# Recognition of an SMI1-KNR4 protein by a helical minibinder

A tryptophan lies on a strand of the target, an SMI1-KNR4 cell-wall protein from an unclassified Streptomyces, in a site that mixes nonpolar and acidic side chains. A minibinder of 65 residues faces this site with its first and third helices.

Target sequence: MTDWADAISRMVAAQRQVHGIDHEHLWRHEQPAPPTSRELLGLVETRRGITLDSQYAEFLVHADGWPAFMQDVDLFGTSDLLGEPFDEAVQLLSTLEPEVVDASALDVASLIPIGASRTDIDLFVMPQADGSAPTPVIWLAGLEVERYVSFEEFFQAMIEENLSEAADLRERQ

Starting binder: KKIRKLYRALKQGDLEELEKFMPDADDELYEFFKKYVKHHYNPIPNDEKAKKLYELYLKFKERRK

Modelled complex:
Amino acid sequence: MTDWADAISRMVAAQRQVHGIDHEHLWRHEQPAPPTSRELLGLVETRRGITLDSQYAEFLVHADGWPAFMQDVDLFGTSDLLGEPFDEAVQLLSTLEPEVVDASALDVASLIPIGASRTDIDLFVMPQADGSAPTPVIWLAGLEVERYVSFEEFFQAMIEENLSEAADLRERQ
Amino acid sequence: KKIRKLYRALKQGDLEELEKFMPDADDELYEFFKKYVKHHYNPIPNDEKAKKLYELYLKFKERRK
């Protein structure tokens, strides 16, 4: 069982390091959204005909999305999953070149977008969950940037990405 | 990973880092750089970062001839 309160606290701390040194205002600084309910998650699954990964769903019960989660990339909450951000992410996903789809062994039709950039080509996607095993998170930007074995591992890796961003920004001063 | 470092520099618009990185980039990294720059410049550049990256792309395109 992931301690999401602790994980969220550590991400907030990492983002504060970025915010404290981002004097050029490259990135937005946003708070995690308030929790969602299991009822609303069920509505998302029914309306989209999907099964959400259990770790991602558990996270959403603690924070229903997180704009500017990492750089300019938003982590989707229920309003995003039911709204235009999801539709736009699906559209962008459909533009992947066949060579990329093959190289990463993607089943594009079964991928669920759980994050996207408003200003760039990033996507965070997860295959349709079957409920029996953790579902990987795949970071795409026209090709596969990185793959994480689970949503929890992805979340920890994004904390490290924010810490690396802060380090890079410090070096530029 | 090299892809992550390249992409971070591209998103930051860090031209100095890109100038250090790109001379040693293999074909895969160069093609990613090219596609990224063209995506942001096509059909019309929409910000100053896109213009600076396009100028850098032209510089490296000339050098690879």

Every structure here is predicted, and every binding outcome is inferred from those predictions rather than measured. Each step changes the parent, meaning the best design so far, and is judged against it.

## Step 1: H39→Q and P43→V

In this binder, H39→Q with P43→V greatly boosts predicted binding. Both positions lie in helix 3. H39 rests against target I121, and Q39 keeps that contact while adding hydrogen bonds to target T95 and the backbone of G142. Where P43 has no steady partner, V43 meets target L92 and T95.

In helix 1, binder R8 gains a salt bridge to target E165, while binder I3 loses its packing. The gain plausibly comes from helix 3 engaging more of the target, though neither change is tested alone. Both are carried forward.

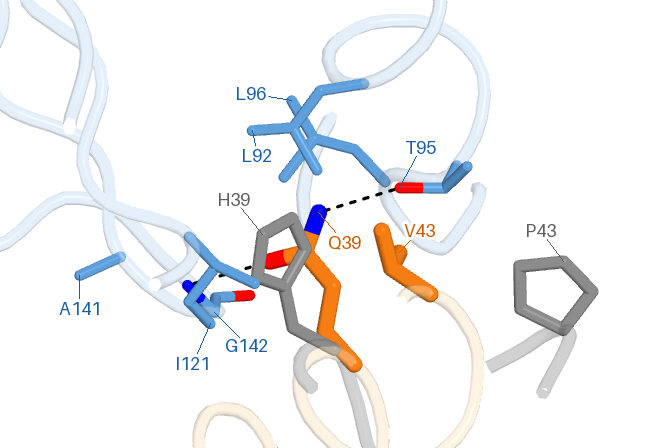
H39→Q and P43→V near target L92, T95, I121 and G142, with the old binder laid onto the new pose, old side chains gray, new ones orange and target residues blue. Only one of the repeated predictions is pictured each time, with dashes for its possible hydrogen bonds; a bond that most other predictions lack is treated as absent in the text.

## Step 2: K35→Y and H40→Q

The predicted outcome of K35→Y with H40→Q is no real change in binding. In helix 3, Y35 gives up the lysine's salt bridges to target E97 and E99 but still lies along E97, V100, G142 and L143. Q40 stays against target I121 and trades packing on D120 for a hydrogen bond. Retained packing and the new bond may offset the lost charge pairing. The parent stands.

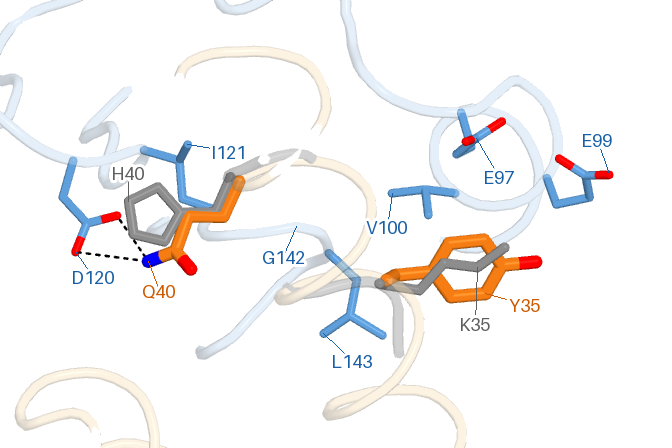
K35→Y and H40→Q beside target E97, E99, D120 and I121.

## Step 3: Y7→L and R8→Q

The Y7→L, R8→Q variant loses predicted affinity. In helix 1, Y7 touches the strand tryptophan, target W139, and hydrogen-bonds to D122. Leucine reaches target W139 and V145 but cannot form that bond. Q8 replaces the salt bridge to target E165 with a hydrogen bond and leaves S164 and D168. Either loss of polar contact could matter on this acidic surface, and neither change is kept.

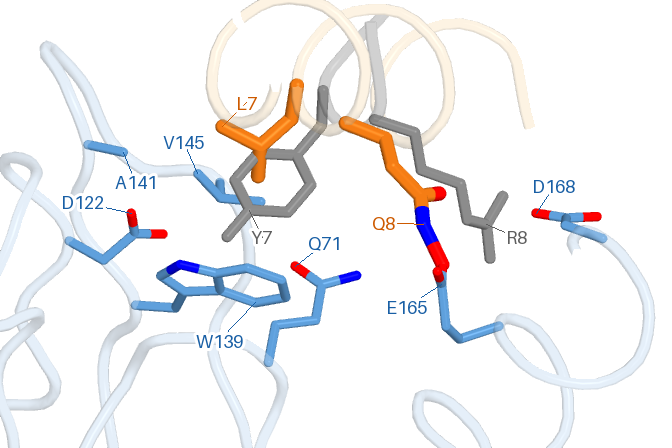
Y7→L and R8→Q with target D122, W139, V145 and E165.

## Step 4: K11→R and V43→E

Together, K11→R and V43→E sharply reduce modelled binding. In helix 1, R11 preserves the lysine's salt bridges to target D72, D120 and D122 and adds a hydrogen bond to Q71. E43 still touches target L92 and T95, so the contacts do not readily explain the loss. A carboxylate beside leucine on an acidic target is a plausible cost, but the bulkier arginine may also contribute. The pair is dropped.

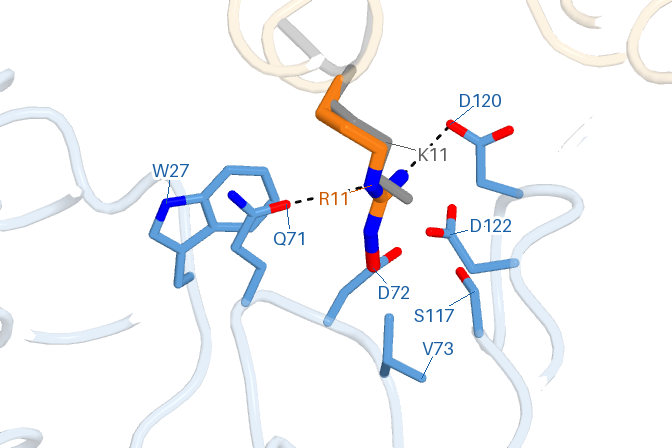
K11→R among target Q71, D72, D120 and D122.

## Step 5: Y36→V and H40→W

The outcome of Y36→V with H40→W is a large loss of predicted binding. In helix 3, Y36 lies against target I121 and A141 and hydrogen-bonds to D120, whereas the short valine only grazes the surface. W40 keeps the histidine's partners, target D120 and I121. Losing the ring's packing at 36 is a likely cause, although the added bulk at 40 cannot be excluded. The parent is retained.

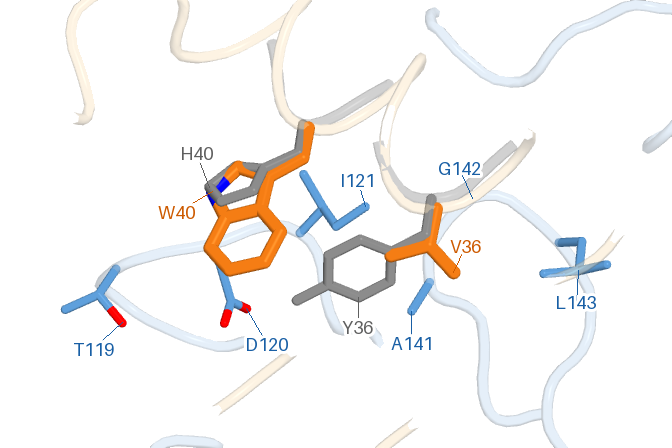
Y36→V and H40→W facing target D120, I121 and A141.

## Step 6: F32→W and Q39→R

The F32→W, Q39→R variant is predicted to lose affinity. In helix 3, W32 remains on target L143 and V145 and adds a hydrogen bond to the A141 backbone. R39 bonds to target T95 and the L92 backbone but abandons G142. New hydrogen bonds are thus no guarantee of improvement, and glutamine's link between T95 and G142 may simply fit better. Both changes are set aside.

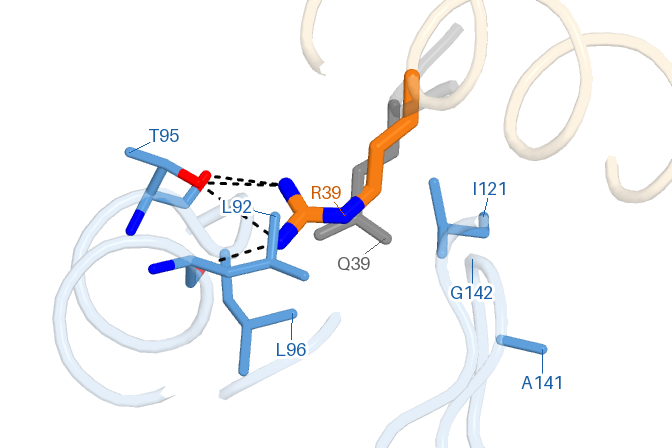
Q39→R near target L92, T95, I121 and G142.

## Step 7: Y7→W and Q12→N

In this binder, Y7→W with Q12→N does not appreciably alter predicted binding. Like tyrosine, W7 offers a ring to target W139 and a hydrogen bond to D122, and it also reaches M70 and Q71. Further along helix 1, N12 exchanges a hydrogen bond to target R172 for contact with target W27. Tryptophan appears able to do tyrosine's job, but the parent stays.

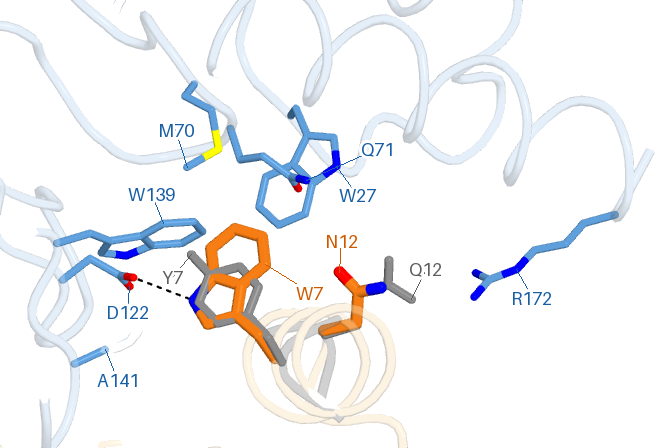
Y7→W and Q12→N with target W27, D122, W139 and R172.

## Step 8: V43→I and I44→A

The computed outcome of V43→I with I44→A is a loss of binding. I43 keeps target L92 and T95 and adds I121. In the loop after helix 3, A44 loses the isoleucine's contact with target D120. The cost may lie in that lost contact or in accommodating a larger residue at 43. Neither change is adopted.

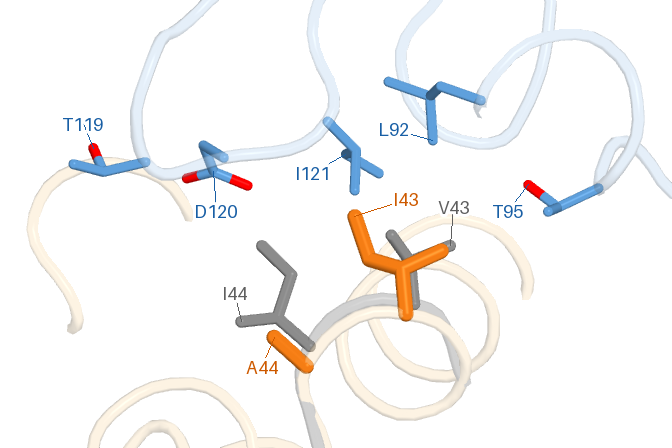
V43→I and I44→A beside target L92, T95, D120 and I121.

## Step 9: R8→L and K11→V

The R8→L, K11→V variant suffers a large drop in predicted affinity. L8 moves from target S164, E165 and D168 to target W27 and Q71. V11 also settles on W27, giving up the salt bridges to target D72, D120 and D122. Nonpolar contact seems a poor replacement for charge pairing at this aspartate cluster. The parent is unchanged.

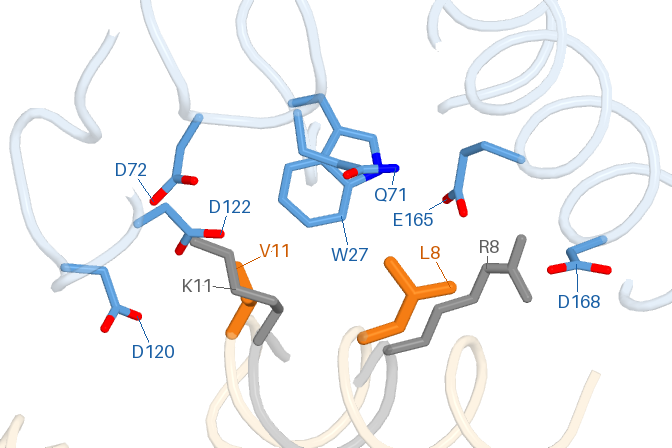
R8→L and K11→V with target W27, D72, D120, D122 and E165.

## Step 10: K35→I and Y36→I

Combining K35→I with Y36→I strongly reduces modelled binding. Of the lysine's broad contact with the target, including salt bridges to E97 and E99, I35 retains only packing against L143. I36 scarcely reaches target I121 and A141 and cannot bond to D120. These branched side chains probably lack the reach of those they replace, echoing valine at 36. Both are discarded.

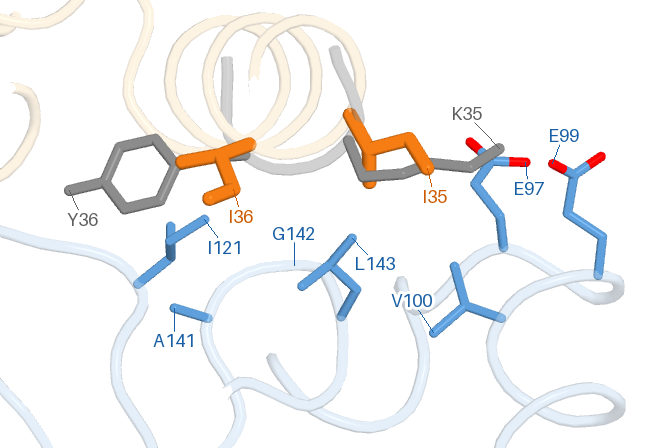
K35→I and Y36→I opposite target E97, E99, I121, A141 and L143.

## Step 11: R4→S and K11→W

The outcome of R4→S with K11→W is a steep loss of predicted binding. In helix 1, R4 lies against target W139 and pairs with E146 and E161, while serine makes no lasting contact. W11 touches target W27, D72, V73 and D122 but forms no salt bridges. Each change removes a positive charge from an acidic patch, so both may share the cost. The parent remains.

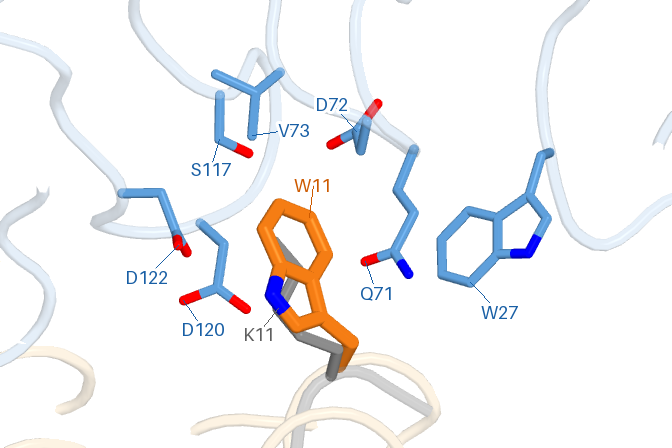
K11→W among target W27, D72, V73, D120 and D122.

## Step 12: Y7→A and E31→D

The Y7→A, E31→D variant loses computed affinity. A7 still touches target W139 but lacks the hydrogen bond to D122. In helix 3, D31 leaves a negative charge near target E99, just as E31 does. Binder K11 and K35 also lose salt bridges to target D120 and E97, respectively. The resemblance to step 3 points toward position 7, and the pair is not kept.

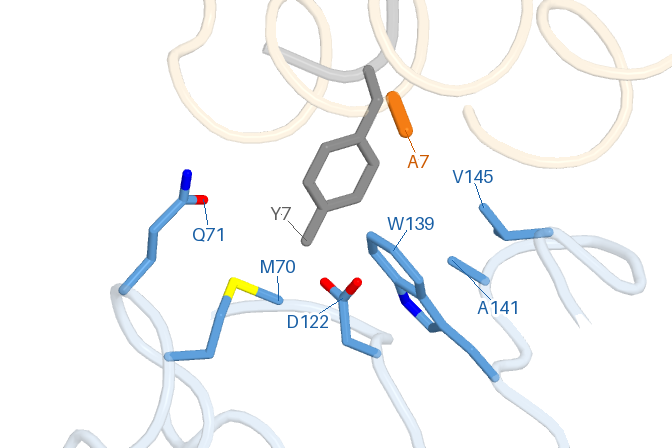
Y7→A near target D122, W139 and A141.

## Step 13: Y7→H and Q12→A

In this binder, Y7→H with Q12→A leaves predicted binding about the same. Histidine preserves both the contact with target W139 and the hydrogen bond to D122, supporting the idea that position 7 suits a ring with a hydrogen-bond donor. A12 loses the bond to target R172, which appears dispensable. The parent stands.

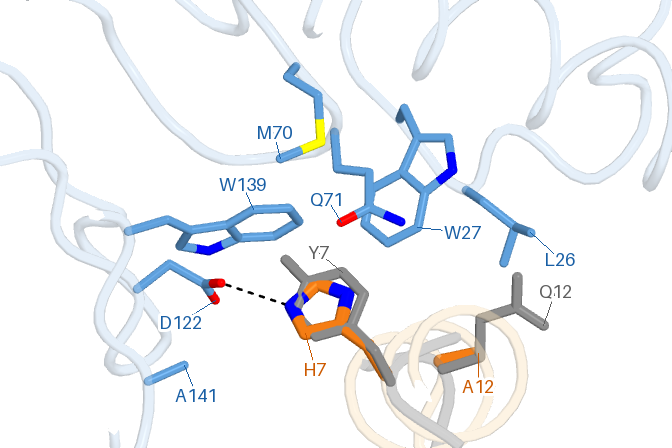
Y7→H and Q12→A with target L26, W27, D122 and W139.

## Step 14: R8→T and I44→H

The expected outcome of R8→T with I44→H is no real change in binding. T8 loses the hydrogen bond to target S164 and the salt bridge to E165. H44 stays on target D120, bonds to its backbone and reaches T119. Either R8 contributes little or the histidine compensates. The parent again stays.

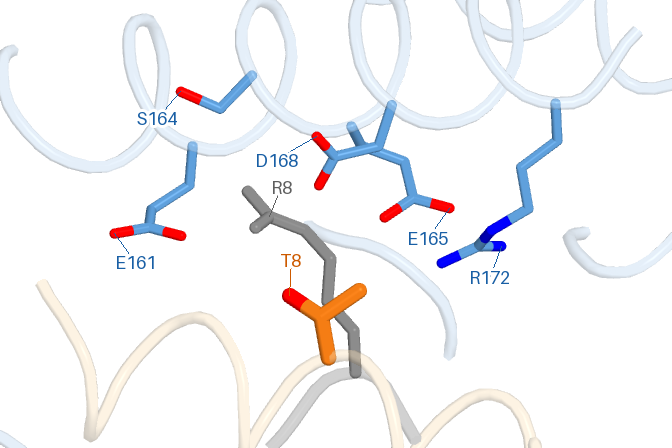
R8→T facing target S164, E165, D168 and R172.

## Step 15: Y36→F and Q39→I

The Y36→F, Q39→I variant loses much of its predicted affinity. F36 still rests on target I121 and A141, and I39 on I121 and G142. What disappears is hydrogen bonding, from position 36 to target D120 and from position 39 to target T95 and the G142 backbone. Packing alone seems insufficient at one position or both, and the pair is rejected.

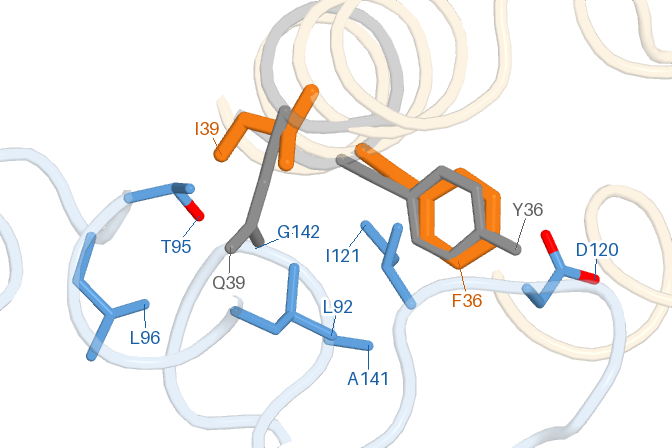
Y36→F and Q39→I beside target T95, D120, I121, A141 and G142.

## Step 16: Y7→H and Y36→F

In this binder, Y7→H with Y36→F boosts predicted binding. H7 holds target D122 and W139, while F36 keeps I121 and A141 without the bond to D120. Elsewhere, binder K11 gains a hydrogen bond to target S117, binder Q12 meets target W27, and binder F32 meets target A141. The smaller rings may let their neighbors settle more closely, although neither change can be credited alone.

Both are carried forward. Since F36 is accommodated here, Q39→I becomes the likelier cause of the loss in step 15.

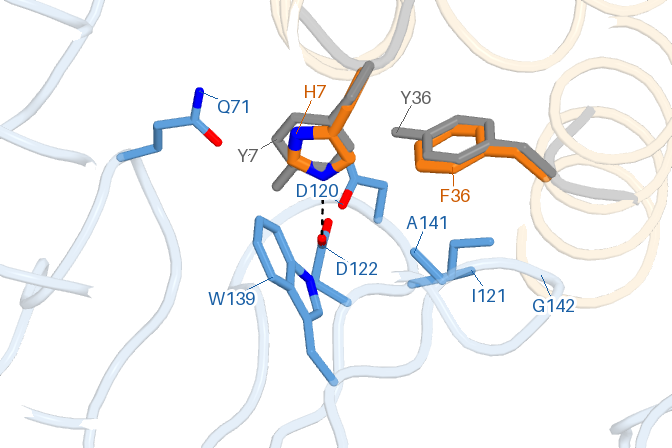
Y7→H and Y36→F with target D120, I121, D122, W139 and A141.

## Step 17: I3→M and F21→M

The predicted outcome of I3→M with F21→M is essentially unchanged binding. In helix 1, I3 only brushes target V145, and M3 has no steady partner. Position 21, in helix 2, makes no lasting target contact with either side chain, so both changes seem peripheral. The parent from step 16 is retained.

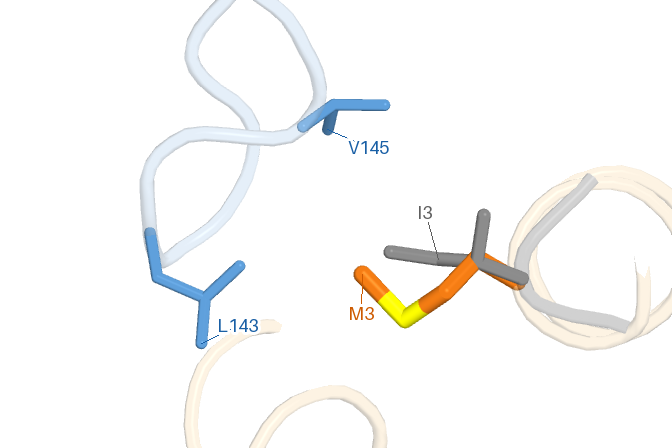
I3→M near target L143 and V145.

## The design with Y7→H, Y36→F, H39→Q and P43→V

The best design overall comes from step 16. It is predicted to bind far better than the starting binder, and its interface is modelled with confidence.

Final binder: KKIRKLHRALKQGDLEELEKFMPDADDELYEFFKKFVKQHYNVIPNDEKAKKLYELYLKFKERRK

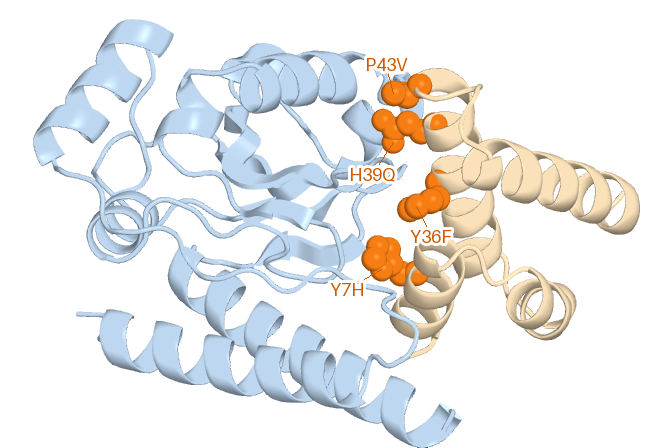
The whole final complex, with the target pale blue, the binder pale orange and the changed side chains H7, F36, Q39 and V43 as orange spheres.

## What this target wants from a binder

Because the changes come in pairs, preferences at single positions are inferences. On helix 1, the predictions favor positive charges facing the target's acids: lysine at 11 for D72, D120 and D122, and probably arginine at 4 for E146 and E161. Position 7 is best served by an aromatic ring that touches target W139 and hydrogen-bonds to D122. Positions 3, 8 and 12 appear more tolerant.

On helix 3, they favor phenylalanine at 36 against target I121 and A141, glutamine at 39 linking target T95 to the G142 backbone, and valine at 43 against target L92 and T95. Phenylalanine at 32, a long side chain at 35 and a residue at loop position 44 that reaches target D120 complete this face.

The predictions disfavor designs with uncharged residues at 4 and 11, aliphatic residues at 7 or 36, isoleucine or arginine at 39, or glutamate at 43. Overall, they favor rings on the target's nonpolar patches, with positive charges and hydrogen-bond donors placed to meet the polar groups around them.